The target is a gamma-glutamylcyclotransferase AIG2-like domain-containing protein from Nitrobacteraceae.

Target sequence: MTERLFVYGTLRRGSRHPWAAKLAASATCLGEARYNGRLYRITHYPGVVPSTQPDEWAYGDVFELRDPEILTALDAYEGCGPDDAEPTQYLRKLQKMTLADGTVVEAWMYVYNWSLENRERIKSGRFDEVES

Starting nanobody, numbered sequentially along the chain: QVQLQESGGGLVQPGGSLRLSCAASGFTFSVYMMYWVRQAPEKGLEWVSTIMWFGNITYYKDSVKGRFTVSRDNAKNTLYLQMNSLKPEDAAQYYCARGVKYEDPFAYRGQGTQVTVSS

This is the structural model for those sequences.
């Protein structure tokens, strides 16, 4: 079975994060996609929640995973693995998003699960890492 | 409960070697990235090395490349740091740390082990 992963933050292509490097080396990128959601800055990393407005988008990359068992380790990194107490900051959910060519695909994504009170909404829908 | 216990520090002469160990318990060690960090007197925490959960991808601070080797034994829940060609600037309290995104990447660490380099 083919599993896909949508990443919208520090794990996107071009990031120097070790997990981004692992993902780029072990999966096939299907390209950029948009998800009907709201993007927020949490700290140095973002969170996305589903949107009730049809024109709100969060942008990311969809990877087709050659080795789906990588998701067990990624869940641990994202803080929603077997050792993490509920409610976790993220939940891994199967969601629909649209590739640049208009194709709708299903992919796993880490949906933010804590309060967004006092968090900055990133209206562009694109998380920019700041090198400093 | 997450527990990390460092050991293997000590006093060595410049050019000497030490092997640090970090015993992990209270979590599924084999699925986490692990870090070595250090703190010299009156300095902040400094990243030293990272190892991915399967043990074959490693990263090092430039000043320790070629001298330090990080490794892990997932069957024993143990992280290691082999330190060769030690320099006075390597003297510090050394800690292992577990990598989790939403936590301070160095918030969960042990008590540390002291490395002293002097003649």

All structures and binding changes described here come from computation, and none has been checked by experiment.

## Candidate 1: Tyr32→Trp

With Tyr32→Trp in the binder's CDR1, predicted binding is weaker than for the starting design, which remains the baseline. Tyr32 rests against Ala76 in a target helix. The tryptophan variant has no reliably predicted pose, so its contacts cannot explain the loss, though the larger ring may fit poorly against the helix.

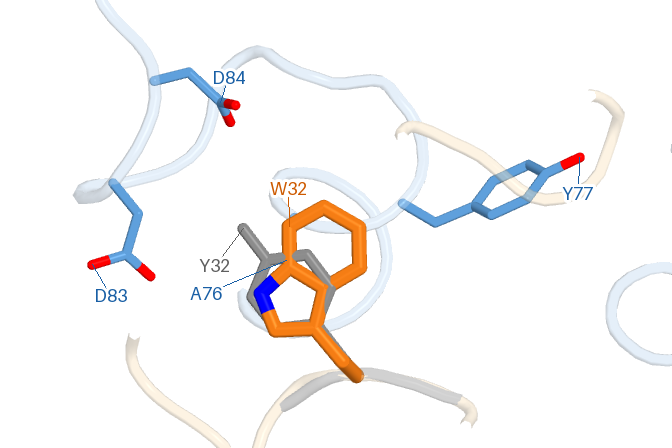
Tyr32→Trp overlaid on the baseline pose near target Ala76 and Asp83, with the old side chain gray, the new one orange and target residues blue. Each close-up shows one of several predicted models, with close polar atoms joined by dashes; a bond that most other predictions lack is treated as absent in the text.

## Candidate 2: Met52→Tyr

Met52→Tyr, in CDR2, is computed to be unfavorable. The methionine lies against the target's helical Trp19 and Lys22, whereas the tyrosine variant cannot be placed with confidence. A flexible methionine can bend around its neighbors in ways that a rigid ring perhaps cannot.

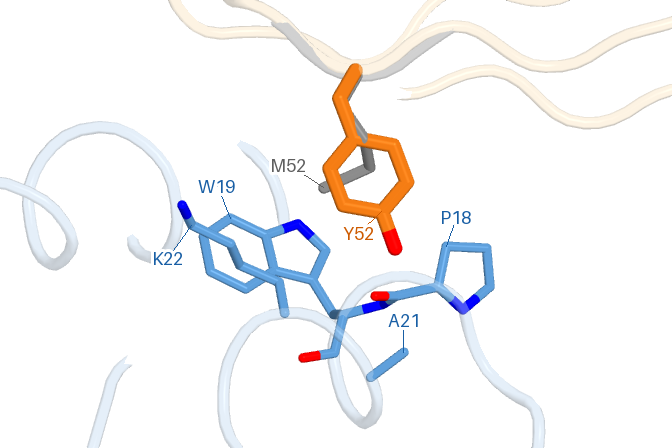
Met52→Tyr overlaid on the baseline pose, beside target Pro18, Trp19 and Lys22.

## Candidate 3: Lys101→Ile

The modelled interaction gets weaker with Lys101→Ile in CDR3. Lys101 touches target Tyr45, Tyr77, Glu78 and Tyr90, forms a salt bridge with Glu78, and shares a backbone-to-backbone hydrogen bond with Tyr77. Lysine suits such a site because its hydrocarbon stem can lie along aromatic rings while its charged tip reaches an acid. Isoleucine lacks both the length and the charge, a plausible cause, although its pose is uncertain.

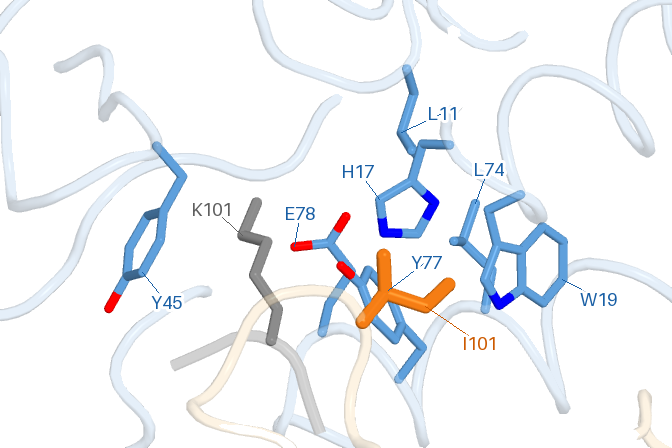
Lys101→Ile overlaid on the baseline pose, among target Tyr45, Tyr77 and Glu78.

## Candidate 4: Lys101→Thr

The Lys101→Thr variant is also expected to be a weaker binder. No dependable structure emerges, but threonine is short and neutral and cannot reproduce the salt bridge to target Glu78. Polarity alone appears to be no substitute for lysine.

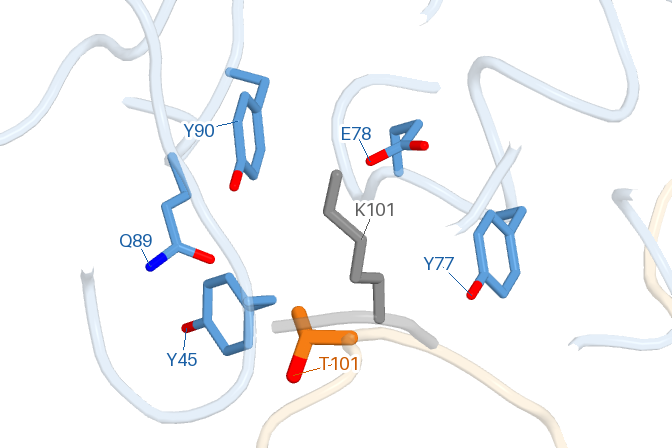
Lys101→Thr with target Tyr45, Tyr77, Glu78 and Tyr90.

## Candidate 5: Val31→Ile

With Val31→Ile in CDR1, predicted binding is stronger. Valine contacts Ala73 and Ala76 on a target helix. Isoleucine, one carbon larger, keeps Ala76 and trades Ala73 for Thr72 and the loop residue Pro82, probably covering this surface more fully.

Elsewhere, binder Tyr32 gains a hydrogen bond to target Asp83. Binder Glu103 also comes close to target Asp84, a like-charge pairing that does not cancel the benefit. This candidate becomes the baseline.

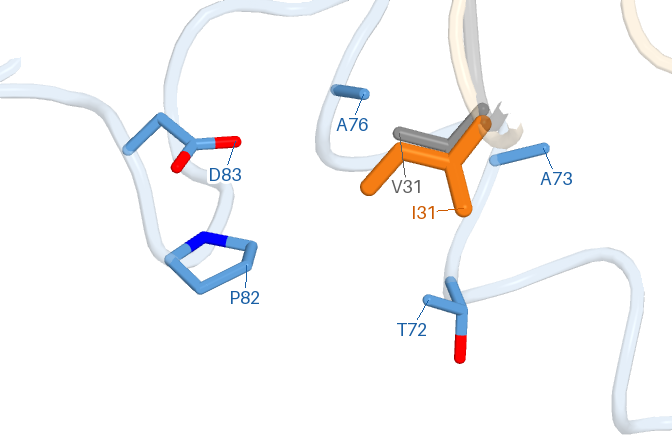
Val31→Ile with target Thr72, Ala73, Ala76 and Pro82.

## Candidate 6: Trp53→Tyr

The modelled interaction gets much stronger with Trp53→Tyr in CDR2. Tryptophan sits against target Trp19, Lys22 and Ala73, and tyrosine retains Trp19 and Ala73 while giving up Lys22.

The gains appear at other positions: binder Ile31 now touches target Ala73, and binder Met33 and Met52 both reach target Pro18. One reading is that the smaller ring lets CDR1 and CDR2 settle closer, so it pays to look beyond the mutated residue. Tyr53 joins Ile31 in the baseline.

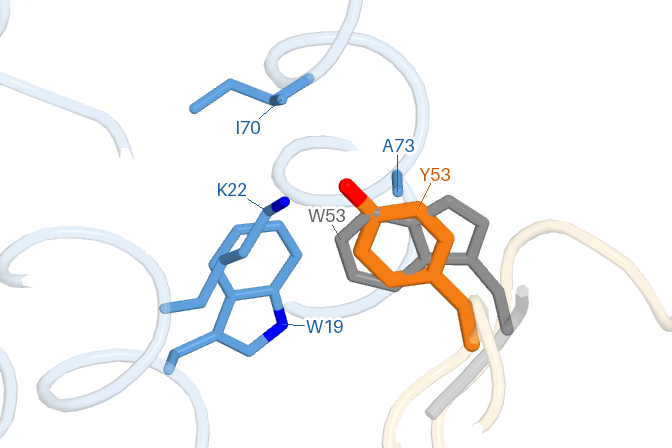
Trp53→Tyr with target Trp19, Lys22, Ile70 and Ala73.

## Candidate 7: Met52→Trp

Met52→Trp is computed to be strongly unfavorable. The baseline methionine fits against target Pro18, Trp19 and Lys22, while the variant's placement is unresolved. Both tyrosine and tryptophan have now lost here, suggesting that this helix surface prefers a slim, pliable chain to a broad ring.

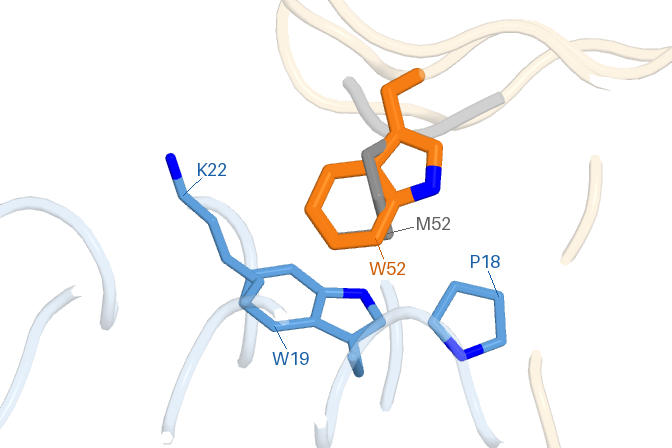
Met52→Trp with target Pro18, Trp19 and Lys22.

## Candidate 8: Lys101→Leu

Predicted binding is far weaker after Lys101→Leu. Leucine might mimic part of the lysine stem among target Tyr45, Tyr77 and Tyr90, but it offers Glu78 no counter-charge. Without a trustworthy pose, that explanation remains an inference from chemistry.

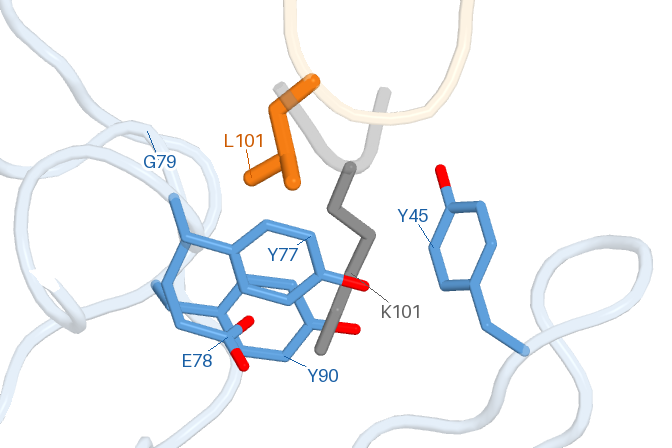
Lys101→Leu with target Tyr45, Tyr77, Glu78 and Tyr90.

## Candidate 9: Val100→Leu

Val100→Leu, in CDR3, is expected to give a much weaker binder. Valine only grazes target Ala76, Tyr77 and Gly79, and leucine just brushes Ala76 and Tyr77. These contacts do not account for so large an effect. Valine branches next to the backbone and may help shape the loop that presents binder Lys101.

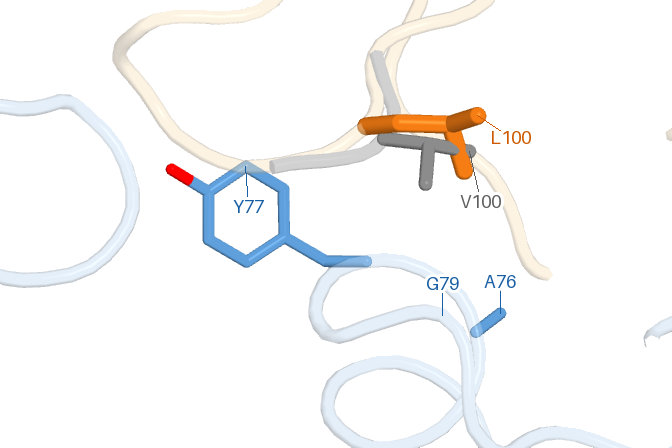
Val100→Leu with target Ala76, Tyr77 and Gly79.

## Candidate 10: Met33→Asp

With Met33→Asp in CDR1, the modelled interaction gets far weaker. Methionine's packing against target Pro18 and Tyr77 gives way to a hydrogen bond with Trp19, and binder Thr50 also loses Pro18. Binder Phe27 and Tyr32 pick up packing against target Asp83, as does binder Glu103 against target Thr43, without making up the difference. Stripping water from a carboxylate in a largely nonpolar patch probably costs more than the hydrogen bond returns.

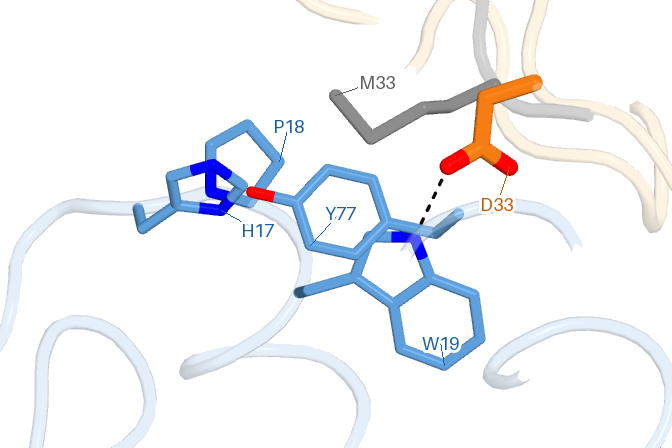
Met33→Asp with target Pro18, Trp19 and Tyr77.

## Candidate 11: Gly99→Trp

Gly99→Trp, in CDR3, is computed to be highly unfavorable. Glycine hardly meets target Tyr77, whereas tryptophan presses on both Tyr77 and Pro18, and binder Thr50 loses its own contact with Pro18. Added contact need not mean a better fit: the bulky ring may crowd its neighbors, or the loop may depend on glycine's backbone freedom.

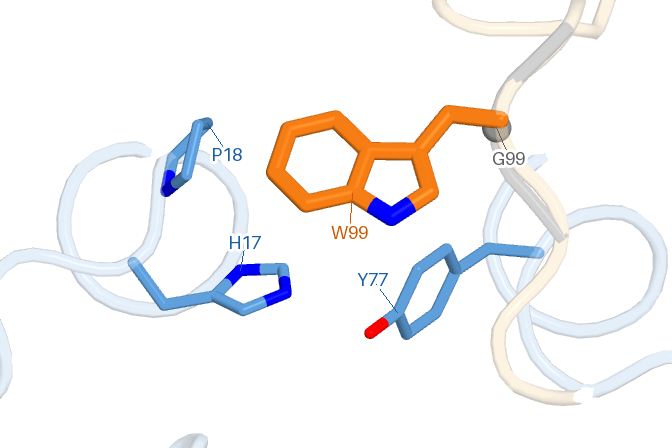
Gly99→Trp with target His17, Pro18 and Tyr77.

## Candidate 12: Lys101→Trp

Lys101→Trp makes predicted binding much weaker. An aromatic ring might seem a natural partner for the target's tyrosines, yet no convincing bound arrangement is found. Isoleucine, threonine, leucine and tryptophan differ widely in size, but all lack a flexible chain ending in a positive charge. That points to the reach toward target Glu78 as the likely requirement.

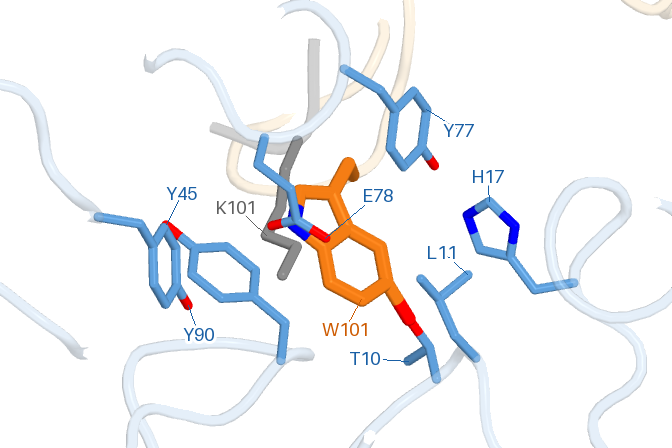
Lys101→Trp with target His17, Tyr45, Tyr77, Glu78 and Tyr90.

## Candidate 13: Tyr32→Arg

The Tyr32→Arg variant is expected to be a far weaker binder. Tyrosine leans on target Ala76 and hydrogen-bonds to Asp83. Arginine keeps the Ala76 contact, bonds to that residue's backbone and forms a salt bridge with Asp84, while binder Tyr102 gains contact with target Trp114.

However, the bond to Asp83 disappears, and binder Ile31 loses target Thr72. The new salt bridge may be poor compensation for disturbing CDR1. Since tryptophan also lost here, tyrosine's particular shape seems to matter.

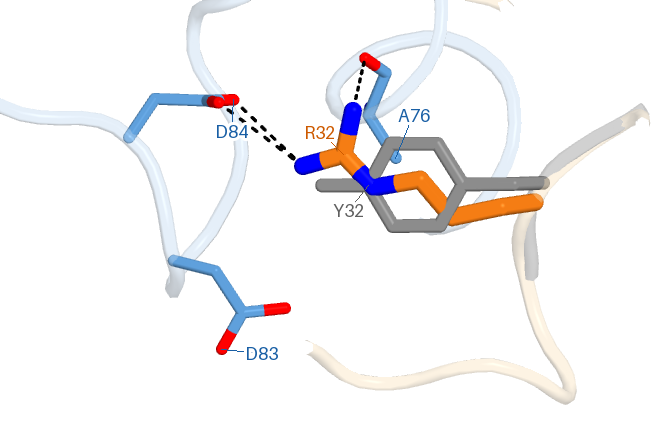
Tyr32→Arg with target Ala76, Asp83 and Asp84.

## Candidate 14: Thr28→Tyr

The modelled interaction gets weaker with Thr28→Tyr in CDR1. Threonine hydrogen-bonds to target Asp83 through both backbone and side chain. Tyrosine preserves the backbone bond and lies against Pro82 and Asp83, and binder Tyr53 gains contact with target Lys22. The side-chain bond is lost, however, which suggests that a well-placed hydroxyl serves this acid better than extra packing.

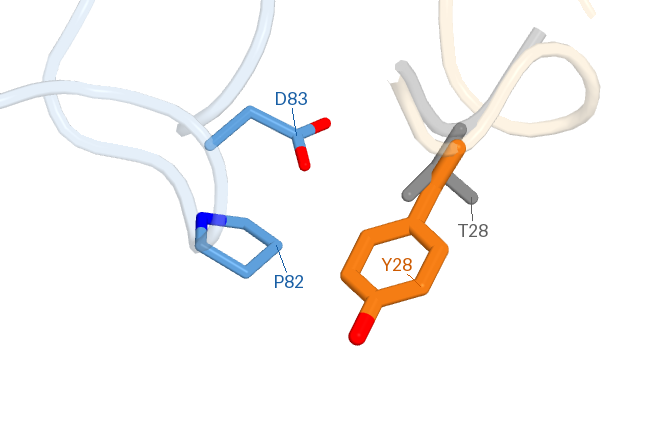
Thr28→Tyr with target Pro82 and Asp83.

## Candidate 15: Tyr102→Ser

Tyr102→Ser, in CDR3, is computed to be favorable. Tyrosine rests on the target loop residues Gly79 and Gln89, while serine only skims His44, Tyr45 and Gln89. Binder Phe27 and Tyr32 now pack against target Asp83 and binder Glu103 against target Thr43, although binder Thr50 loses target Pro18.

Serine makes little contact itself, so removing the ring may let the surrounding loops seat better. Ser102 is carried forward with Ile31 and Tyr53.

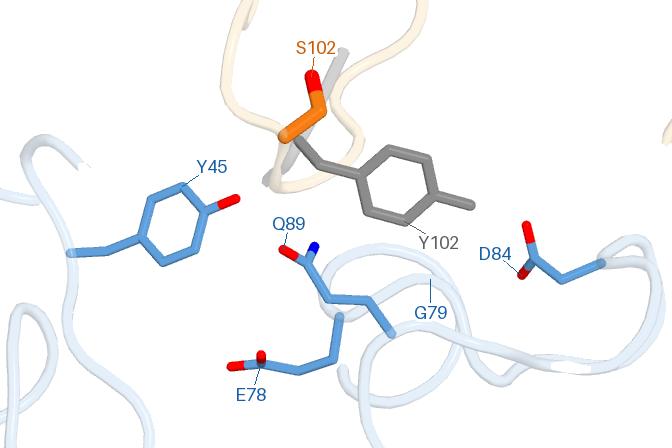
Tyr102→Ser with target Tyr45, Gly79, Asp84 and Gln89.

## Candidate 16: Met33→Asp

When Met33→Asp is made on the new baseline, predicted binding is again far weaker. Methionine here contacts target Pro18, Trp19 and Tyr77, and aspartate replaces all of this with a hydrogen bond to Trp19. The same result in two backgrounds supports the idea that this patch needs nonpolar packing.

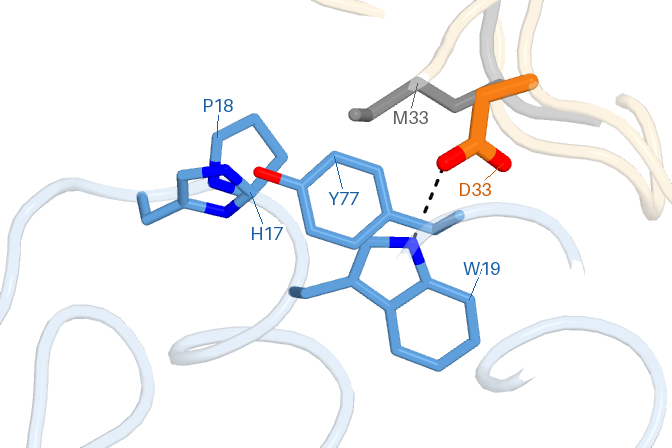
Met33→Asp with target His17, Pro18, Trp19 and Tyr77.

## Candidate 17: Met33→Trp

Met33→Trp is expected to produce a much weaker binder. Tryptophan holds on to target Pro18 but loses Trp19 and Tyr77. Taken with the aspartate results, this implies that shape matters as well as hydrophobicity, with methionine threading among the target's rings where a stiff indole cannot.

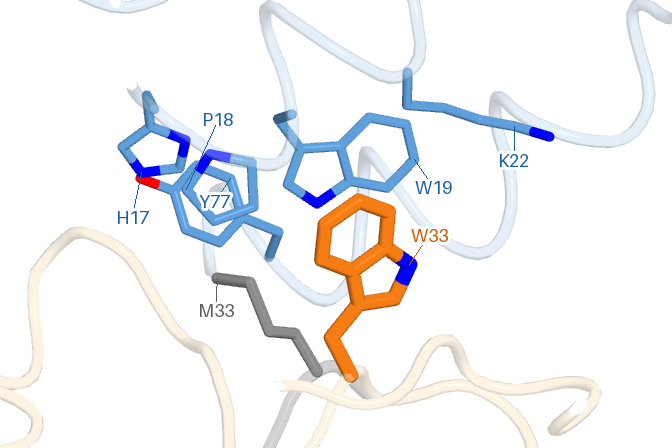
Met33→Trp with target Pro18, Trp19, Lys22 and Tyr77.

## Candidate 18: Asn56→Glu

Predicted binding is essentially unchanged by Asn56→Glu in CDR2. Asparagine has no consistent contact with the target, and glutamate only just reaches Lys22. Binder Tyr53 and Ile57 gain packing against that lysine, while binder Tyr32 loses its packing against target Asp83. These shifts may offset each other, and a loose charge pairing often adds little. The baseline keeps Asn56.

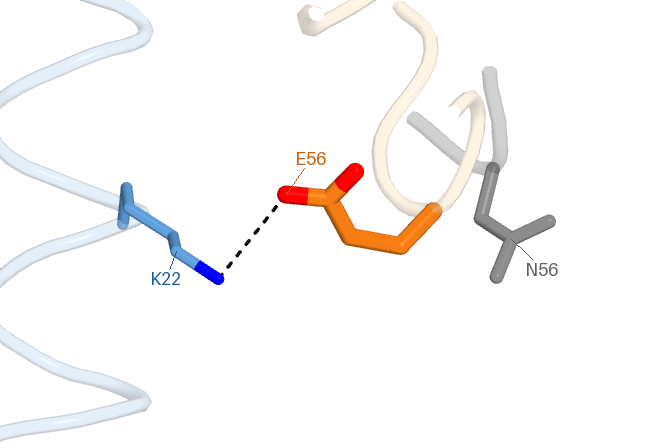
Asn56→Glu with target Lys22.

## The final design

The best design overall is candidate 15, carrying Val31→Ile/Trp53→Tyr/Tyr102→Ser. It is expected to be a much stronger binder than the starting nanobody, and its interface is predicted with confidence.

Final sequence: QVQLQESGGGLVQPGGSLRLSCAASGFTFSIYMMYWVRQAPEKGLEWVSTIMYFGNITYYKDSVKGRFTVSRDNAKNTLYLQMNSLKPEDAAQYYCARGVKSEDPFAYRGQGTQVTVSS

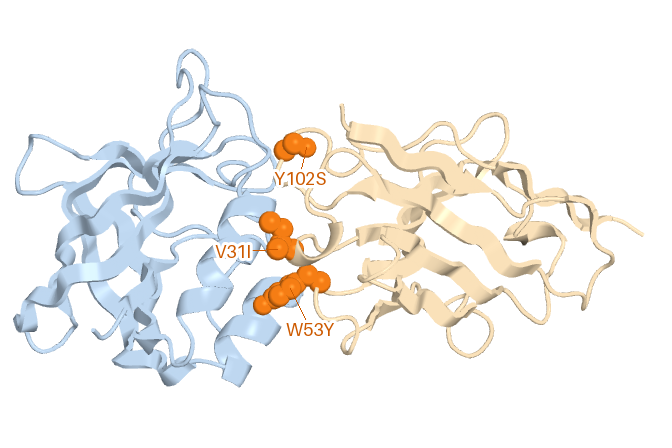
The whole final complex, with the target pale blue, the binder pale orange and the side chains changed by Val31→Ile/Trp53→Tyr/Tyr102→Ser as orange spheres.

## What this target wants from a binder

In CDR3, the predictions favor lysine at binder position 101, with its stem among target Tyr45, Tyr77 and Tyr90 and its charge paired with Glu78. Around it, they prefer glycine at 99, valine at 100 and a small serine at 102. In the final model, binder Glu103 adds a salt bridge to target Arg119 and a backbone hydrogen bond to target Tyr45.

Against the target helix bearing Pro18, Trp19 and Lys22, they favor flexible, nonpolar methionines at binder positions 33 and 52, and tyrosine over tryptophan at 53. Binder Phe54 and Tyr59 complete this patch, though neither was varied.

In CDR1, they favor isoleucine at 31 to cover target Thr72, Ala73, Ala76 and Pro82, together with the hydroxyl-bearing Thr28 and Tyr32 to hydrogen-bond with target Asp83.

The computed results argue against a neutral residue at binder position 101, an acid at 33, leucine at 100, tryptophan or arginine at 32, and large rings at 28, 33, 52 or 99. Overall, they favor side chains that let all three loops fit together, even where a larger one would make more contact of its own.